A binder for the LtfC/p132/Gp6 beta-sandwich domain-containing protein has to recognize a surface built largely of β-strands and loops, where nonpolar side chains lie among polar and charged ones. Covering such a surface displaces water from both kinds of group, so the chemical problem is to gain more from the new contacts than is lost in solvation. The binder here is a nanobody (VHH). None of these designs has been made or assayed, and all structures and binding effects are computed predictions.

Target sequence: MTQTIGHQPALQVLRLLDGQDLLHVFKVVGDPIPEGSVVALQILNRDRTFTYGIWPVTDEPEGWTLHIDAADHANIPHGAWFRLSVTYPNEGRFHWIAGPVERNRR

Starting nanobody: QLQLVESGGGLVQAGGSLRLSCTASGSNYDMGWFRQGPGKEREFVAYINSSGTGTYYADSVKGRFTISRDNAKNTLYLQMNSLKSEDTAVYYCAAFVKRGGRRTMVWGKGTRVTVSS

Structure prediction before any mutation:
Amino acid sequence: MTQTIGHQPALQVLRLLDGQDLLHVFKVVGDPIPEGSVVALQILNRDRTFTYGIWPVTDEPEGWTLHIDAADHANIPHGAWFRLSVTYPNEGRFHWIAGPVERNRR
Amino acid sequence: QLQLVESGGGLVQAGGSLRLSCTASGSNYDMGWFRQGPGKEREFVAYINSSGTGTYYADSVKGRFTISRDNAKNTLYLQMNSLKSEDTAVYYCAAFVKRGGRRTMVWGKGTRVTVSS
Repeated sequence: MTQTIGHQPALQVLRLLDGQDLLHVFKVVGDPIPEGSVVALQILNRDRTFTYGIWPVTDEPEGWTLHIDAADHANIPHGAWFRLSVTYPNEGRFHWIAGPVERNRR
Repeated sequence: QLQLVESGGGLVQAGGSLRLSCTASGSNYDMGWFRQGPGKEREFVAYINSSGTGTYYADSVKGRFTISRDNAKNTLYLQMNSLKSEDTAVYYCAAFVKRGGRRTMVWGKGTRVTVSS
């Protein structure tokens, strides 16, 4: 029996469509994210050696909201990797969600 | 309207240091530094939230670069130490701005950093 020690992010898929903004509202289950935390989505290349960008995820009336303009994600290829990270004010950074970027290009 | 002006770029030898500044016409924005090297796509470098309490760095610069801000002066800084030839790029200041329910990025014009061997 093998035991794994450490946190693993939830594996999800980030879908990008050409010409379409990405707008997503994350729902936080359990304790609220502490004031002063940095919540951000990072998109990297497949090898994770290059970061295309980082976008804040902000606390809005409808929930924690990610918005990426279509122009801002146009260069991100299919098969990139994303991470949703929470950095707490007095603690380390945790990747809550991560996974591949899928893009339908024609 | 928000305007961002970078300064502090120049020529420096490998192993050296530079400090970049970005003066904003306002505060209360999450902000960041990006860079674009010759023949490359624009790359994220560092991010700081509006209060200055939270930061995030690209792995390629972690431990060498420090982002900071002085909200009284509406100024964002990037202290760059242990510079390498790979750090040669135009460095851009950026702010994340909410306009009419959309969140967009506003960019400065950039400041050039050249790291020579």

Residues are numbered sequentially along each chain, without an antibody numbering scheme. Substitutions are always in the binder, and each variant is built on and compared with the best design so far.

Y47→I replaces a tyrosine that rests against V38, I54 and P56 of the target. The variant is predicted to bind worse, so the starting design stays. No reliable bound arrangement emerges, which leaves the reason to inference: isoleucine is nonpolar, like this patch, but probably lacks the reach and flat face with which the ring covers it.

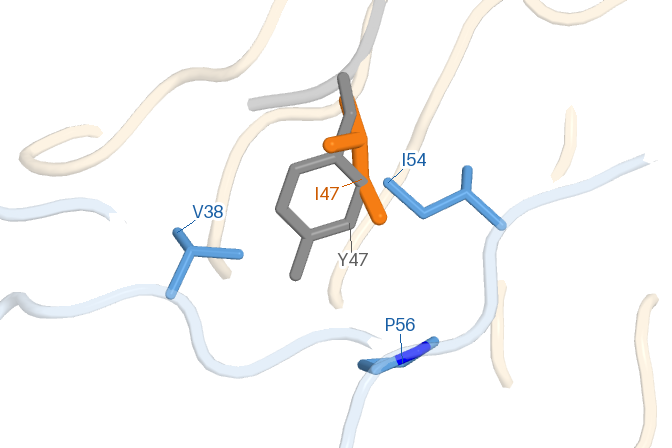
Y47→I with target V38, I54 and P56, showing the old side chain in gray, the new one in orange and the target's residues in blue. The close-ups each come from a single predicted structure, whose polar contacts are dashed; the text counts only contacts that most of the models share.

Y56→I makes the same exchange at a tyrosine that hydrogen-bonds to target Q42 and also contacts I54, S85 and R93. This variant ranks higher and becomes the best design so far. Binder I56 gives up target Q42 and S85, keeps I54 and R93, and picks up V38. In this setting, nonpolar contact with V38 may be worth more than a hydrogen bond that water could also supply.

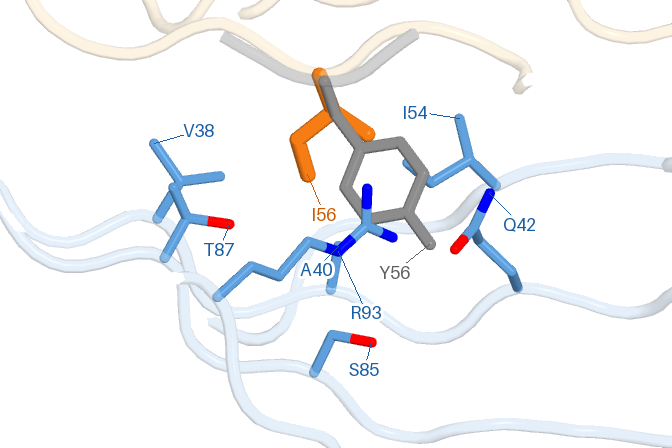
Y56→I among target V38, A40, Q42, I54, S85, T87 and R93.

T53→H alters a threonine that only grazes target G36. The substitution is predicted to be neutral and is not kept. The histidine finds no lasting partner, suggesting that this position lies at the margin of the interface.

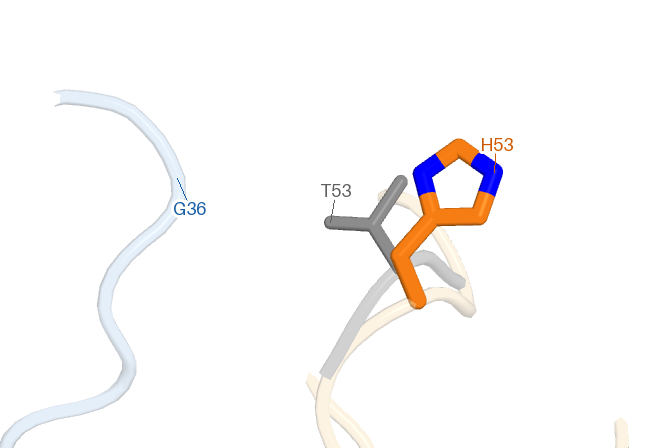
T53→H near target G36.

Y47→I is now made alongside binder I56, with the tyrosine again lying against target V38, I54 and P56. It is expected to reduce affinity sharply and is set aside. The binder again cannot be placed with confidence. Isoleucine thus falls short in both backgrounds, which strengthens the case for a broad side chain here.

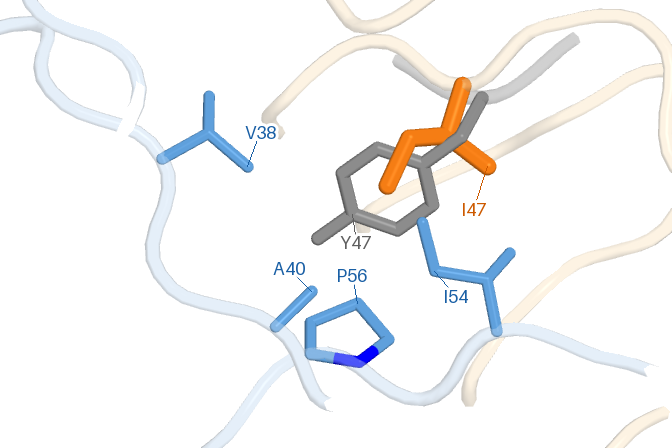
Y47→I with target V38, A40, I54 and P56.

F96→Y adds a hydroxyl to a ring that sits on target I54, W55 and P56. The variant is predicted to bind more tightly, and Y96 is carried forward. The ring keeps its contacts while the hydroxyl hydrogen-bonds to the backbone of target I54. Elsewhere, binder F34 meets target G53, and binder M105 gains a backbone hydrogen bond with target D72. The likely advantage is that a ring already held in place can satisfy a backbone polar group with little further loss of freedom.

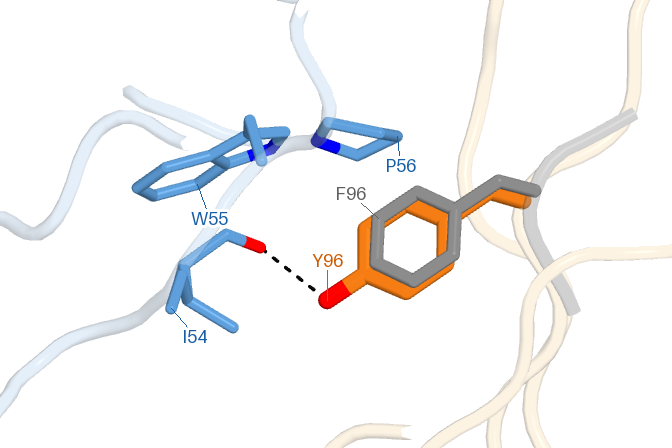
F96→Y beside target I54, W55 and P56.

Y96→Q puts a flexible amide in place of that tyrosine, with its backbone hydrogen bond and its packing along target I54, W55 and P56. The variant ranks far lower, and tyrosine stays. There is no dependable model of the complex. Glutamine can form hydrogen bonds, so that ability alone seems insufficient without a ring to position the donor and cover the nonpolar surface.

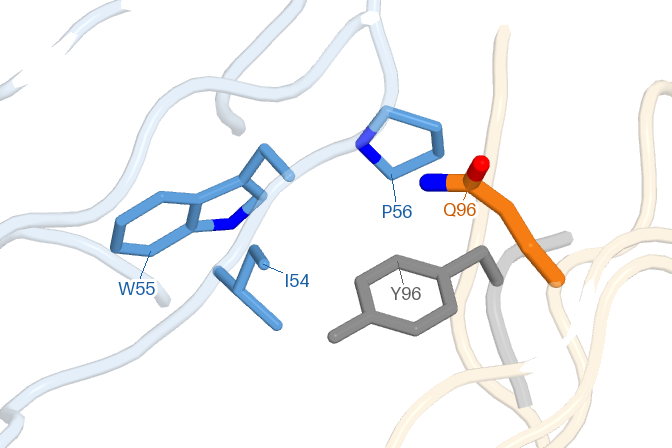
Y96→Q beside target I54, W55 and P56.

I56→L/Y96→H/R102→L changes three parts of the interface. Binder I56 touches target V38 and I54, Y96 lies along target I54 to P56, and R102 forms salt bridges with target D21 and D69 while leaning on H67. The combination is predicted to be strongly deleterious and is dropped. With no credible bound structure, the loss cannot be apportioned. The smaller, more polar ring at 96 and the removal of a positive charge near two aspartates are both plausible causes.

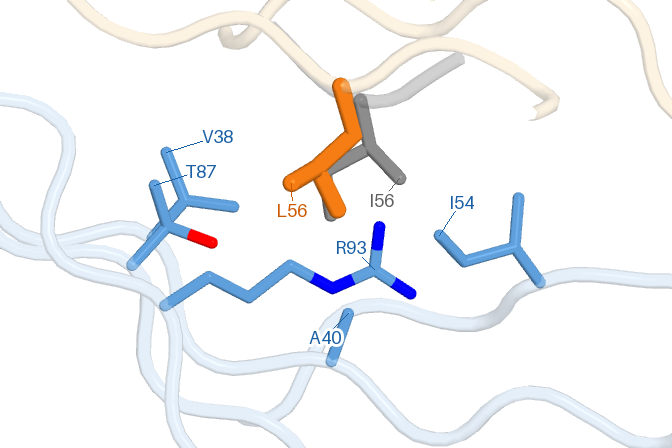
The I56→L substitution with target V38, A40, I54, T87 and R93.

In N49→D/I56→L/R103→A, the original asparagine skims target V38, the isoleucine contacts V38 and I54, and the arginine hydrogen-bonds to target T58 and meets H67 through packing and a backbone hydrogen bond. This variant is predicted to bind more weakly and is not retained. Binder D49 still only skims target V38, L56 touches target V38, I54 and R93, and A103 reaches only target P56. Binder K98 gains contact with target P56 and T58, and binder T104 trades packing for a hydrogen bond with target D69, but binder F34 and Y47 part from target G53 and P56, respectively. Lost bonds at 103 may contribute, although no substitution is tested alone.

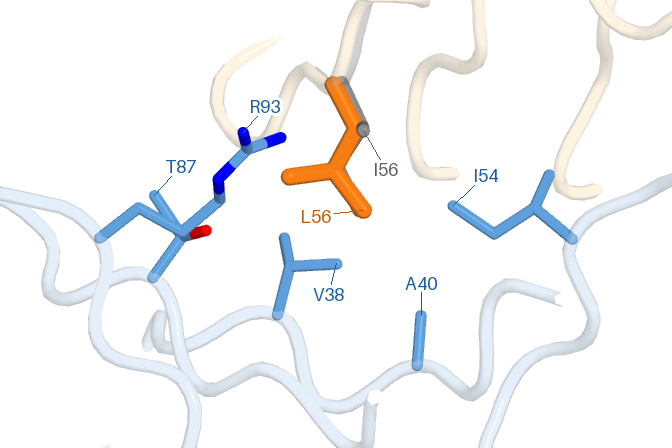
I56→L, one of this variant's substitutions, among target V38, A40, I54, T87 and R93.

G100→D places a carboxylate where glycine has no persistent contact with the target. The ranking is about the same, and glycine stays. The aspartate also lacks a partner. Binder R102 and R103 lose, respectively, their packing and backbone hydrogen bond with target H67, and the contacts do not explain why this costs so little.

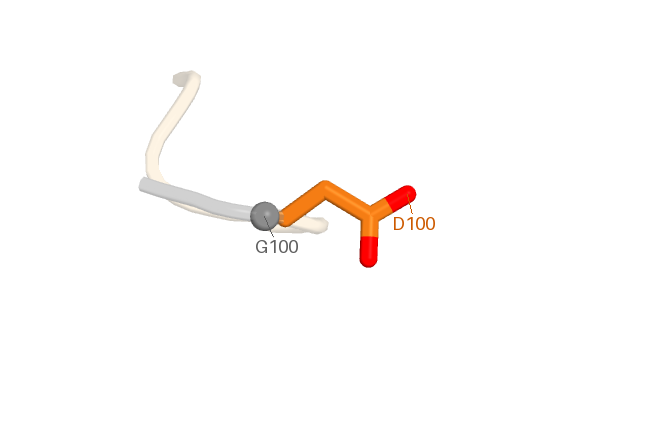
G100→D, with no target residue close enough to be drawn.

I56→Y/R103→N/T104→K returns tyrosine to the position where isoleucine touches target V38 and I54. It also replaces the arginine bonded to target T58 and H67 and the threonine resting on target D69. Together the substitutions are expected to enhance affinity, and this becomes the best design so far. Binder Y56 now spreads over target V38, A40, I54, S85 and R93 and hydrogen-bonds to T87. Binder N103 keeps the backbone hydrogen bond with target H67, and K104 adds a salt bridge to target D69.

The tyrosine sits differently than in the starting design, where it bonded to target Q42 and missed V38. That may reconcile this result with the earlier preference for isoleucine, but the gain could equally come from the other substitutions, notably the new charge pair.

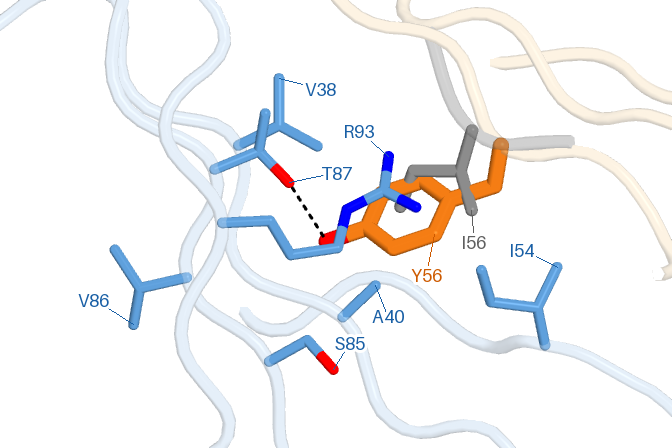
I56→Y with target V38, A40, I54, S85, V86, T87 and R93.

Y47→P/Y96→D/N103→D replaces a tyrosine touching target I54, the tyrosine along target I54 to P56, and the asparagine with a backbone bond to target H67. The variant is predicted to bind far worse and is discarded. Its position on the target is uncertain. Probably the loss of both rings uncovers the nonpolar patch, while proline may distort the binder's strand and aspartate would be costly to bury.

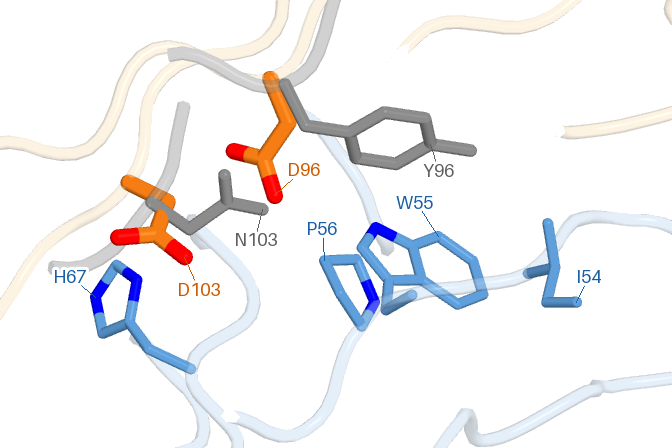
N103→D and Y96→D, laid onto the earlier design's pose, with target I54, W55, P56 and H67.

T55→V/Y96→P/N103→F involves residues that all take part in backbone hydrogen bonds, with target R93, I54 and H67, respectively. It ranks far below the best design so far, which stands. No trustworthy complex is obtained. Proline offers neither the aromatic face nor the hydroxyl of Y96, a likely liability, though the other substitutions may share the blame.

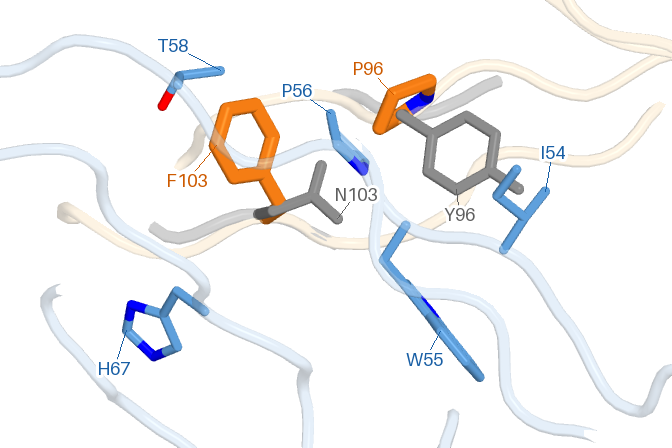
N103→F and Y96→P with target I54, W55, P56, T58 and H67.

Y96→I changes only the tyrosine that bonds to the target's I54 backbone and covers I54, W55 and P56. A large loss of affinity is predicted, so Y96 remains. The variant has no well-defined binding mode. Read together with glutamine and phenylalanine, it suggests that neither polarity nor hydrophobicity suffices here: a six-membered aromatic ring provides the fit, and the hydroxyl improves on it.

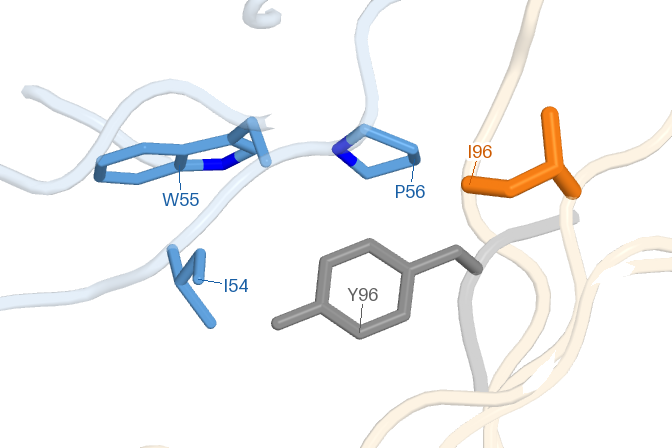
Y96→I beside target I54, W55 and P56.

In D30→T/Y56→W/R102→N, the outgoing aspartate and arginine only brush target P56 and H67, respectively, whereas the tyrosine contacts target V38, A40, I54, S85 and R93 and bonds to T87. The set is predicted to be deleterious and is left behind. Binder T30 makes no stable contact, and W56 loses target S85 and T87 while keeping the rest. Binder N102 hydrogen-bonds to target H67 and D69, the backbone bond with H67 passes from binder N103 to G101, and binder K62 moves away from the like charge of target R93. These apparent compensations may be outweighed by a poorer fit of tryptophan, but its effect is not isolated.

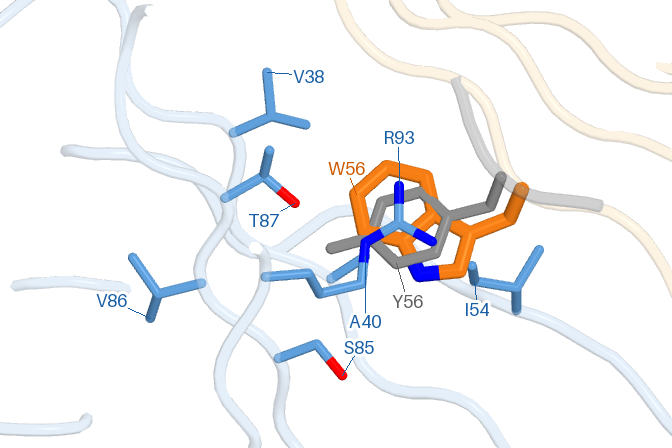
Y56→W among target V38, A40, I54, S85, V86, T87 and R93.

G101→Q gives a side chain to a glycine in faint contact with target E60, T65 and H67. Predicted binding is essentially unchanged, and the substitution is not adopted. The glutamine lies against target L23 and E62 and hydrogen-bonds to the latter. These contacts perhaps only repay the cost of ordering and desolvating a flexible polar group.

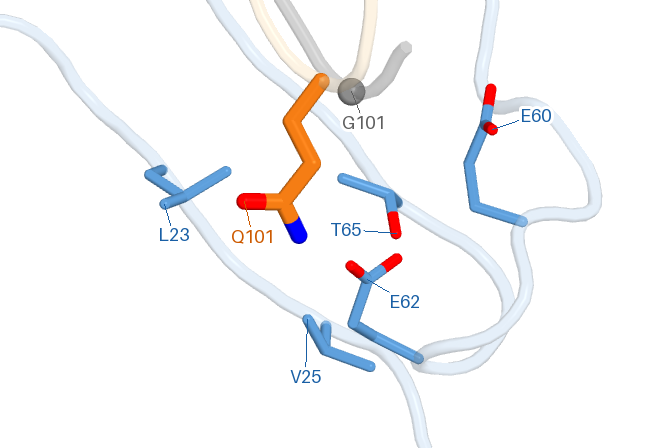
G101→Q with target L23, V25, E60, E62 and T65.

N103→R/K104→T/M105→I acts on consecutive residues. The asparagine has a backbone bond with target H67, the lysine pairs with target D69, and the methionine contacts target W55 and D72, with a backbone bond to the latter. The variant ranks lower and is not carried forward. Binder R103 hydrogen-bonds to target T58 and forms a salt bridge with E60, but only leans on H67. Binder T104 scarcely reaches target D69 or D72, I105 keeps target D72 but loses W55, and binder Y56 slips off target V38. The new charge pair apparently does not make up for the lost one and the reduced packing.

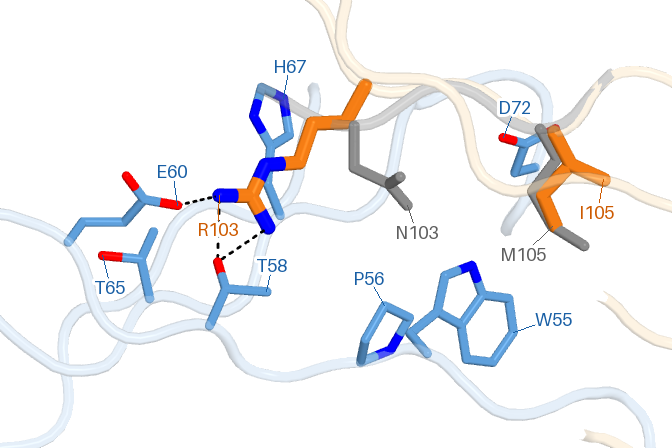
N103→R and M105→I with target W55, P56, T58, E60, T65, H67 and D72.

T55→Y enlarges a residue that shares a backbone hydrogen bond with target R93. The effect is predicted to be neutral, and threonine is retained. The tyrosine makes only glancing contact with R93, binder Y56 loses target V38, and binder K62 is no longer close to target R93. Relief of that repulsion may offset the lost contacts.

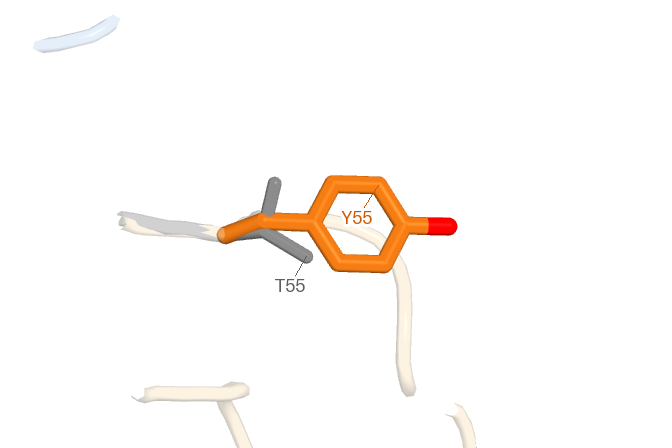
T55→Y, with no target residue near enough to be shown.

The best design overall is the one reached with I56→Y/R103→N/T104→K. Because position 56 is back to tyrosine, it differs from the start by F96→Y/R103→N/T104→K. It ranks far higher than the starting nanobody, and its interface is predicted with confidence.

Best design: QLQLVESGGGLVQAGGSLRLSCTASGSNYDMGWFRQGPGKEREFVAYINSSGTGTYYADSVKGRFTISRDNAKNTLYLQMNSLKSEDTAVYYCAAYVKRGGRNKMVWGKGTRVTVSS

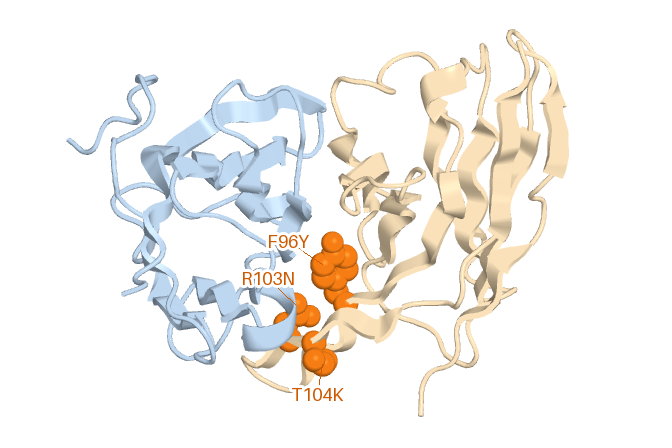
The whole final complex, with the target in pale blue, the binder in pale orange and the side chains that differ from the start as orange spheres.

The predictions favor a binder that covers the target's nonpolar surface around V38, I54, W55 and P56 with aromatic rings. The clearest preference is for tyrosine at binder position 96, where it combines packing with a hydrogen bond to the target backbone. Tyrosine is also preferred over isoleucine at 47. Position 56 is more permissive and seems to depend on context, accepting isoleucine or a tyrosine that reaches target V38 and T87. Binder F44, which is never varied, adds packing on target I54 and backbone pairing with T51.

Around this core, the favored design pairs binder K98 and K104 with target E60 and D69, holds target H67 through a backbone bond at 103, and rests M105 on target W55 and D72, although none of these contributions is tested singly. The substitutions made alone at binder positions 53, 55, 100 and 101 bring no predicted gain, even when they add contacts. The predictions argue most strongly against replacing the ring at 47 with a branched aliphatic side chain, or the ring at 96 with a nonaromatic one, whether polar or nonpolar.